# Nanobody variants against a Corynebacterium IrrE N-terminal-like domain-containing protein

Target, the IrrE N-terminal-like domain-containing protein: MIDALIATAERRGYRVAWHRGGPKAAWMPPVTISLRLGMSDTQTLCALAHELGHAVHGDPPGHTGACERRADLFAARLLIDPDEYRRAEAIYGTAPARLAEELGVTQHLLCVWKTIFERTKINVR

Starting nanobody, numbered sequentially along the chain: QVQLVESGGGMVQPGGSLRLSCAASGFSIGWYIMSWVRRAPGKGPEWVSDIFPDGNTTWYADSVKGRFTISRDNAKNTLYLQMNSLKPEDTALYYCARFSVRRSTGSYHWGQGTQVTVSS

Predicted structure:
């Protein structure tokens, strides 16, 4: 999954780079997203998706809390497919830790996604 | 069954405009990231644009930025691509697609495409 997201980012004109130590990830305008070496696949995937949220919205370095929420919403929408969520929920139940594990995302991003899903659930009918 | 049917292509002179449509069935486009992809003669697929479920978050390839606009009408379950200031290099078969990064759902669902030809 991380390789597919890297390819997606590169097809959209961004450059994915890697660094040792420091922050998990960094959005480095105008096109560079840097990811810390040595993270789990899940951590790397979610960090890349979050930084893509900053990149797409044109956020400056040192961004605010509002930019962080927007980047989280972006990452959740990018990584969590509604059909896949419904299938996983039906099989594994609603417990956030188990669902996040089965969906290959952090529990934080799953919780962010659920706020979107619950708000739009009425419109799916 | 997921289906995507593109339309609105045709022949146009440089500087002209076209509006492409993609009628979706078997799912609601309002829940998914939707994409336009094009294939020029003798080339592989080239991503053009994405629109996210919120309807406000959009991405564009640098080659089309400022000239093309992706949009959707969820009530009609239809995706659009407004193409302005067309250039000969925009000549391609244009497809709409349902985007997914996940392997278990991760194949694009593709339409048959609609041909756009820009020539003098």
């Amino acid at each position: 999954m991380i390789d597919a997201l890297i390819a997606t980012a590169e097809r959209r004109g961004y450059r994915v780079a890697w660094h040792r130590g420091g922050p998990k990830a960094a959005w480095m305008p105008p096109v560079t997203i840097s990811l810390r070496l040595g993270m789990s696949d899940t951590q790397t995937l979610c960090a890349l998706a979050h930084e893509l949220g900053h990149a797409v919205h044109g956020d400056p370095p040192g961004h605010t809390g509002a930019c962080e929420r927007r980047a989280d919403l972006f990452a959740a929408r990018l990584l969590i497919d509604p059909d896949e969520y419904r299938r996983a929920e039906a099989i594994y139940g609603t417990a956030p830790a188990r669902l996040a594990e089965e969906l290959g995302v952090t529990q934080h991003l799953l919780c962010v996604w659920k706020t979107i899903f619950e708000r739009t659930k009425i419109n799916v009918r | 069954q997921v289906q995507l049917v593109e339309s609105g292509g045709g022949m146009v002179q440089p500087g002209g405009s076209l509006r492409l449509s993609c009628a979706a069935s078997g799912f609601s486009i309002g829940w998914y990231i939707m994409s336009w992809v094009r294939r020029a003669p003798g080339k592989g697929p080239e991503w053009v644009s994405d629109i996210f479920p919120d309807g406000n978050t959009t991405w564009y390839a640098d080659s089309v930025k400022g000239r093309f606009t992706i949009s959707r009408d969820n009530a009609k379950n239809t995706l659009y691509l407004q193409m302005n200031s067309l250039k000969p290099e925009d000549t391609a078969l244009y497809y709409c697609a349902r985007f997914s990064v996940r392997r278990s759902t991760g194949s694009y669902h593709w339409g048959q495409g609609t041909q756009v030809t820009v020539s003098s």

All structures and binding outcomes here are computed rather than measured.

## W31M/F99S/R102N

W31M/F99S/R102N comes out far behind the starting design, our first reference, in the prediction. In that reference, binder Trp31 rests on target Pro82, Phe117 and Thr120, and binder Phe99 on target Thr8. Binder Arg102 forms a salt bridge with target Glu84 and hydrogen bonds to the target backbone at Leu79 and Leu103. The smaller, uncharged replacements probably sacrifice these interactions, but the variant cannot be placed reliably.

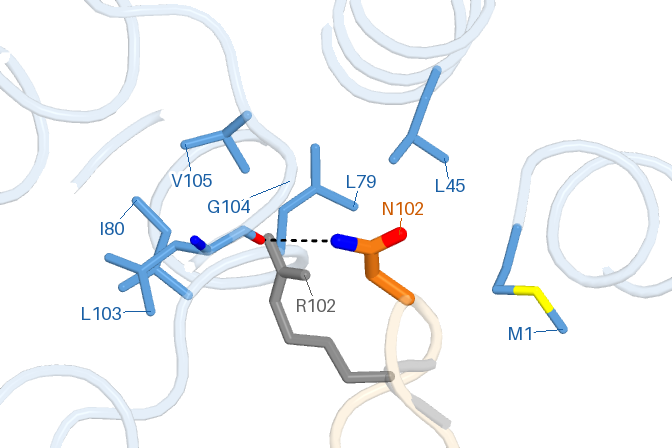
R102N near target Met1, Leu79 and Leu103, with the old side chain gray, the new one orange and target residues blue. Here and below, any dashes link polar atoms that lie close in one sampled model; the text follows the consensus of the predictions, so the two can differ.

## F52W/F99Y

Predicted binding is weaker with F52W/F99Y. The binder's original Phe52 lies against target Phe74 and Leu78. Both mutations enlarge an aromatic side chain at the interface, so crowding is plausible, though the variant's pose is too uncertain to tell.

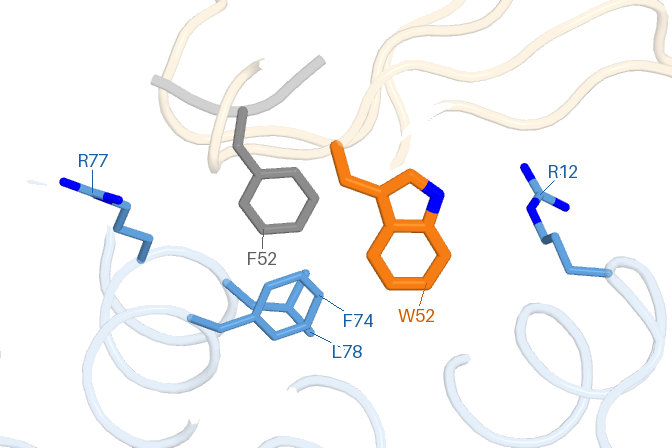
F52W beside target Phe74 and Leu78.

## T57I/S107L

T57I/S107L is predicted to be beneficial and becomes the reference. In CDR2, Ile57 keeps threonine's contact with target Phe74 and adds target Val56, a good match for a nonpolar side chain. Binder position 107 has no persistent contact before or after, although neighbouring Tyr108 gains a hydrogen bond to target Asp81. Either mutation could contribute.

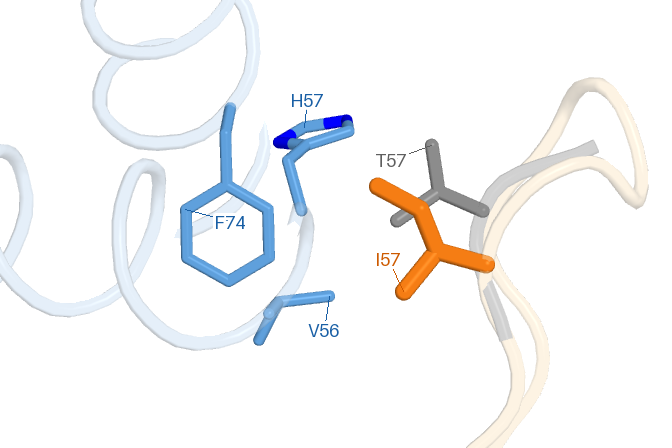
T57I beside target Val56, His57 and Phe74.

## G55D/V101I

Predicted affinity rises with G55D/V101I, and both mutations are carried forward. In CDR3, Val101 contacts target Leu78 and Leu79, whereas Ile101 reaches target Met1, Ala4, Leu5 and Leu79. Its extra carbon may fill this hydrophobic pocket better. Binder Asp55, introduced alongside it, only grazes target His57.

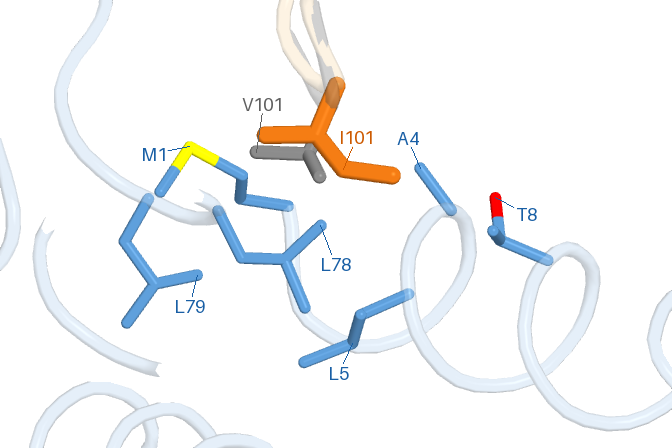
V101I among target Met1, Ala4, Leu5 and Leu79.

## I29L/I33L/F52T

I29L/I33L/F52T comes out ahead in the prediction and is the new reference. Binder position 29 stays off the interface, and Leu33 retains the contact with target Leu78. Binder Thr52 replaces aromatic packing with glancing contacts to target Arg12, Val56 and Phe74. The nanobody also moves: its Tyr32 switches hydrogen-bond partner from target Asp83 to Asp81, and its Trp47 and Trp59 meet target Arg11. This repositioning may outweigh the lost ring.

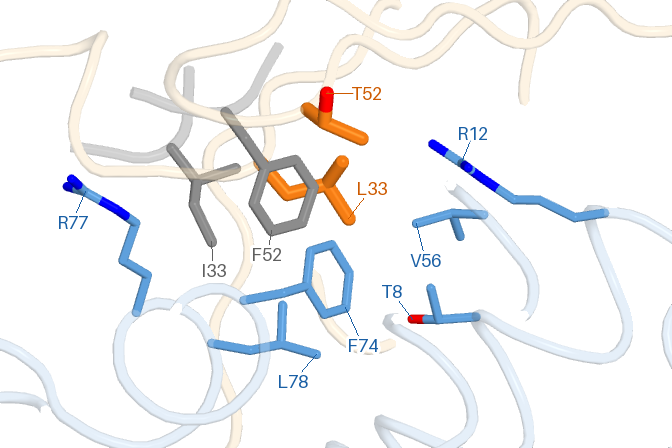
F52T and I33L near target Val56, Phe74 and Leu78.

## Y32N/W59Y/F99V

Y32N/W59Y/F99V is predicted to be strongly deleterious. It shrinks three binder aromatics: Tyr32, bonded to target Asp81; Trp59, against target Arg11 and Arg12; and Phe99, against target Ala4, Leu5 and Leu78. Lost reach and packing are likely causes, but no dependable pose emerges.

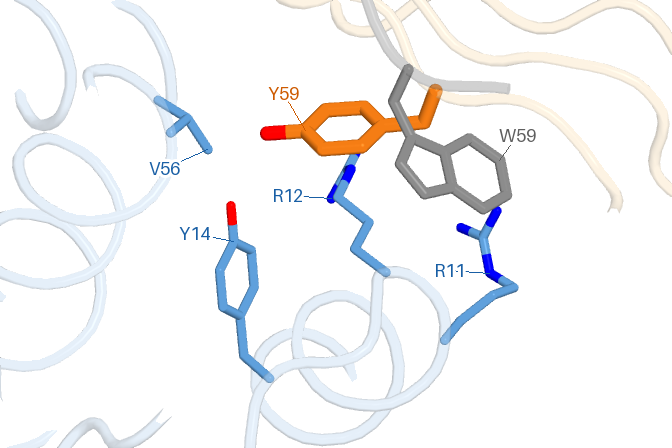
W59Y near target Arg11 and Arg12.

## W59K/Y108L

With W59K/Y108L, predicted affinity falls. Binder Lys59 gives up tryptophan's packing on target Arg11 and Arg12 and only brushes target Tyr14, Ala55, Val56 and Gly58. The binder shifts, losing the bond from its Tyr32 to target Asp81. Neither residue at binder position 108 holds a steady contact, but that does not clear Y108L of a role.

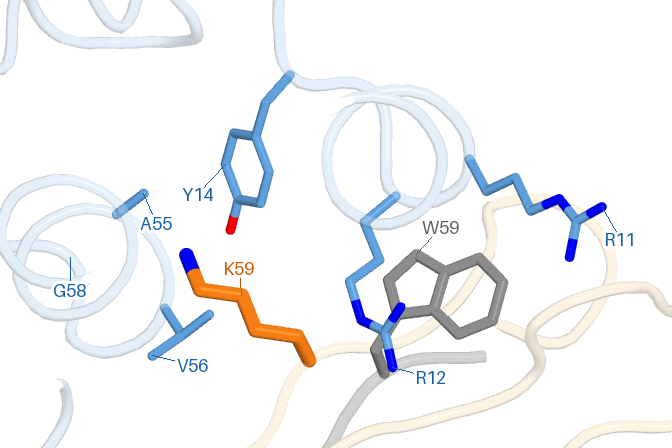
W59K with target Arg11, Arg12, Ala55 and Val56.

## D50Q/S104I

Predicted binding is much weaker for D50Q/S104I. In the reference, binder Asp50 forms a salt bridge with target Arg12, while binder Ser104 merely skims target Asp3, Ala4 and Ala7. Neutral glutamine cannot preserve the charge pair, making it the likelier cause, although the variant has no trustworthy pose.

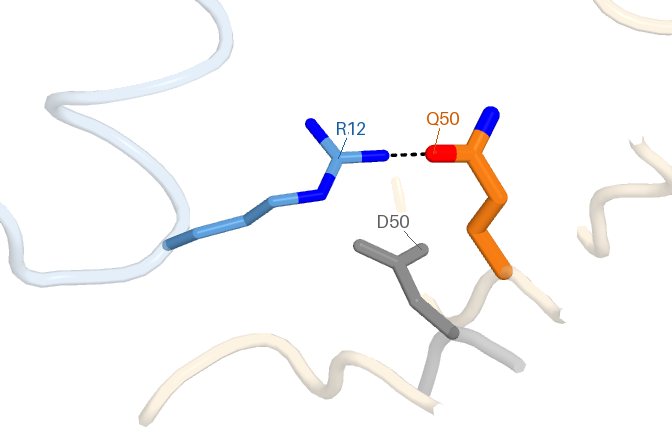
D50Q beside target Arg12.

## I101V/S104P/T105G

I101V/S104P/T105G falls behind the reference in the prediction. Binder Val101 still touches target Met1 and Leu79 but loses target Leu5. Binder Pro104 makes no lasting contact, and Gly105 gains a backbone hydrogen bond to target Arg11. Poorer filling of the hydrophobic pocket may outweigh that bond.

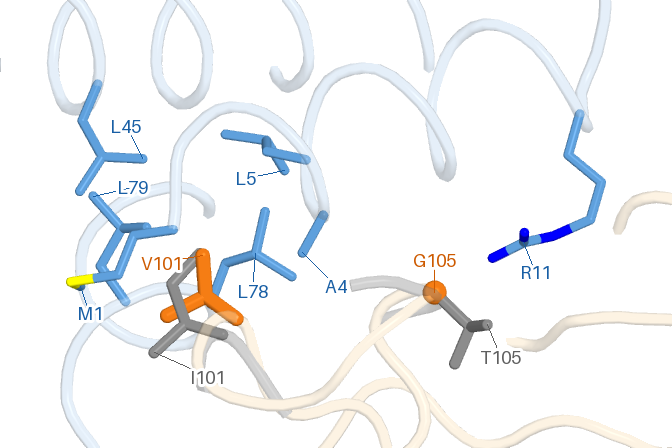
I101V and T105G with target Met1, Leu5, Arg11 and Leu79.

## N56G/W59K/T105G

Predicted binding is stronger with N56G/W59K/T105G, which becomes the reference. Binder Lys59 trades tryptophan's packing for a hydrogen bond to the backbone of target Ala55. The binder resettles, moving its Leu33 from target Leu78 to Phe74 and bonding its Ser35 to target Arg12. Neither glycine contacts the target steadily, though both may ease loop geometry. Given the W59K/Y108L result, the accompanying mutations appear to matter.

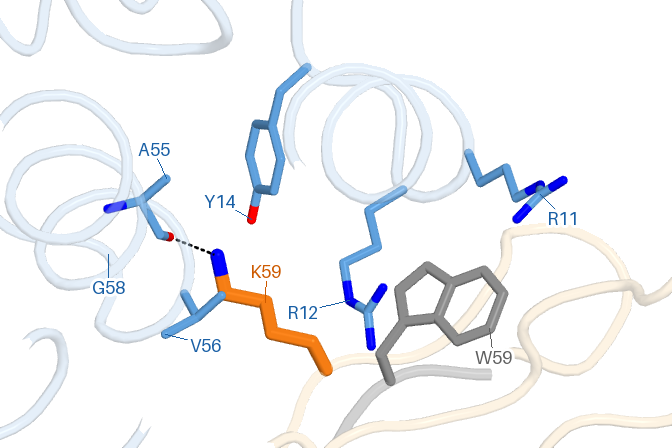
W59K near target Arg11, Arg12 and Ala55.

## K59L/S100Y/R103D

Predicted affinity falls sharply with K59L/S100Y/R103D. Binder Tyr100 gains packing along target Leu78 to Asp81, plus hydrogen bonds to target Asp81 and Glu84. However, binder Leu59 loses the bond to target Ala55, and Asp103 loses arginine's salt bridge to target Glu84. Reversing the charge near this acidic patch may cost more than the tyrosine adds.

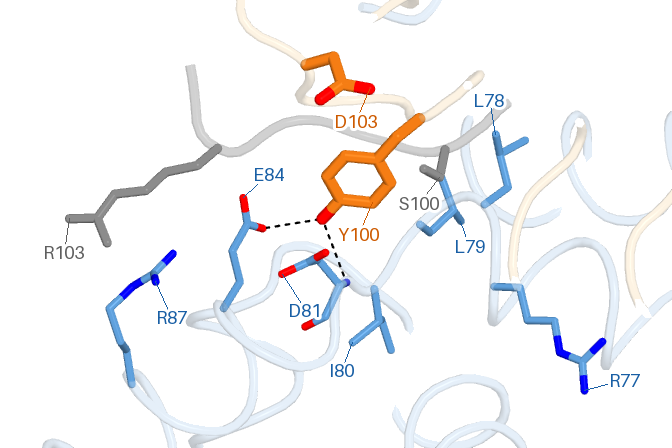
S100Y and R103D near target Leu78, Asp81 and Glu84.

## D55E/I57V

D55E/I57V is predicted to be roughly neutral, so the reference stands. Binder Glu55 keeps aspartate's salt bridge to target Arg70, and binder Val57 keeps isoleucine's contact with target His57. Preserving charge and hydrophobicity seems sufficient here.

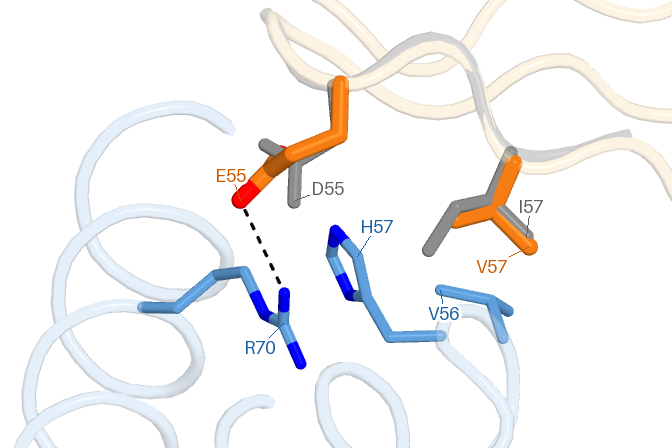
I57V and D55E with target Val56, His57 and Arg70.

## K59V/F99T

The prediction puts K59V/F99T far behind. In the reference, binder Phe99 nestles among target Leu5, Thr8, Leu52, Phe74 and Leu78. Small, polar threonine makes only marginal contacts, probably leaving this largely hydrophobic site underfilled. Binder Val59 also exchanges the bond to target Ala55 for packing on target Val56.

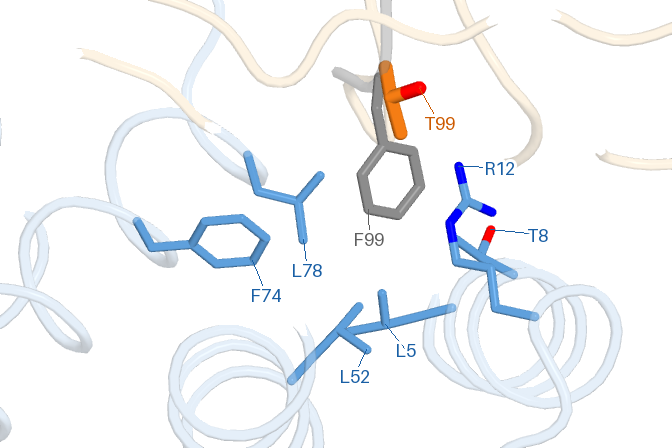
F99T among target Leu5, Leu52, Phe74 and Leu78.

## K59W/R103S

K59W/R103S makes predicted binding much weaker. The pose changes, and binder Trp59 recovers its packing on target Arg11 and Arg12, but binder Ser103 cannot replace the salt bridge to target Glu84. That loss and the repositioning could both contribute.

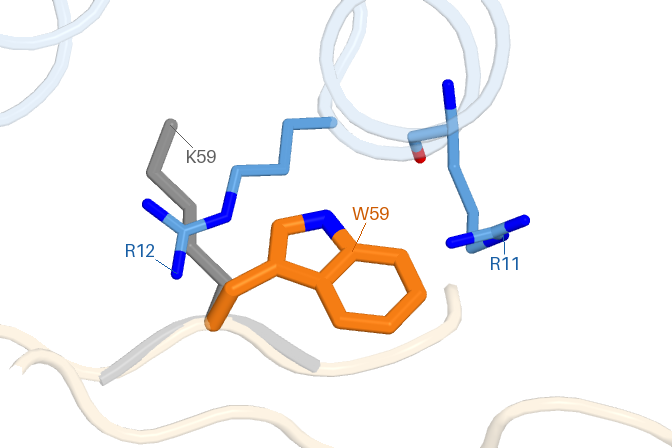
K59W beside target Arg11 and Arg12, with the old binder laid onto the new pose.

## G30S/S104P

G30S/S104P raises predicted affinity and is carried forward. Neither position contacts the target steadily before or after, so direct contacts do not explain the gain. The binder shifts, returning its Tyr32 to target Asp81, its Leu33 to target Leu78 and its Trp47 to target Arg11. Both mutations restrict backbone freedom, which might favor this arrangement.

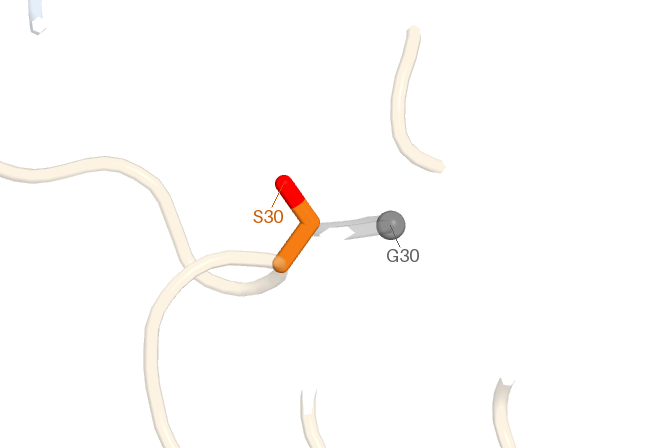
G30S, with no target residue close enough to draw.

## Y32L/L33V/R103E

Y32L/L33V/R103E is predicted to be highly deleterious. Binder Leu32 lacks tyrosine's hydroxyl for bonding to target Asp81, and Val33 has less reach toward target Leu78. Binder Arg103 now only grazes target Ala4, although its charge could still matter. Without a reliable pose, these explanations remain tentative.

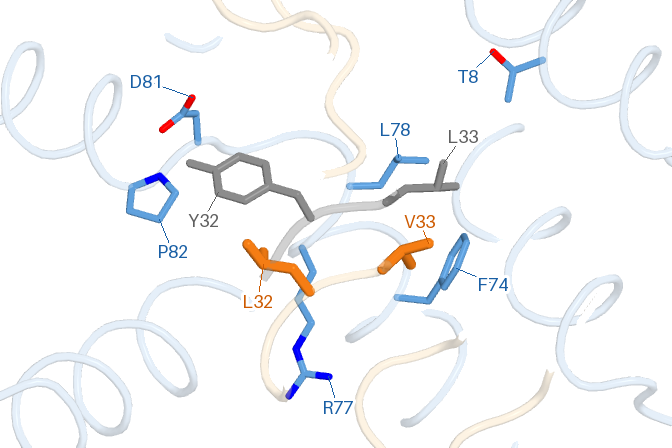
L33V and Y32L near target Leu78 and Asp81.

## Final design

The best design is the reference established by G30S/S104P, far ahead of the start in the prediction and with a confidently modelled interface: QVQLVESGGGMVQPGGSLRLSCAASGFSLSWYLMSWVRRAPGKGPEWVSDITPDDGITKYADSVKGRFTISRDNAKNTLYLQMNSLKPEDTALYYCARFSIRRPGGLYHWGQGTQVTVSS

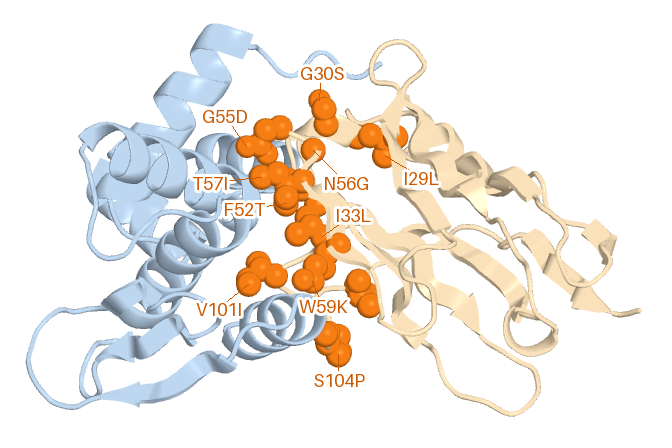
The final complex, with the target pale blue, the binder pale orange and side chains that differ from the start as orange spheres.

## What the predictions favor

The predictions favor substantial hydrophobic side chains in CDR3: Phe99 against target Ala4, Leu5 and Leu78, and Ile101 against target Met1, Leu5, Leu45 and Leu79. In CDR1, Trp31 covers target Pro82, Trp113, Ile116 and Ile122, while binder Leu33 meets target Leu78. In CDR2, a small residue is accommodated at 52, and either isoleucine or valine at 57.

Around this packing, they favor complementary polar groups. Binder Asp50 and Asp54 pair with target Arg12 and Arg77, binder Arg102 with target Glu84, and binder Tyr32 with target Asp81. Binder Lys59 bonds to the target backbone, though its value seems to depend on context.

They disfavor shrinking binder positions 32, 99 or 101, neutralizing Asp50, and removing the positive charge at 102 or 103. Each of these changes is tested only alongside other mutations, so its individual cost is an inference.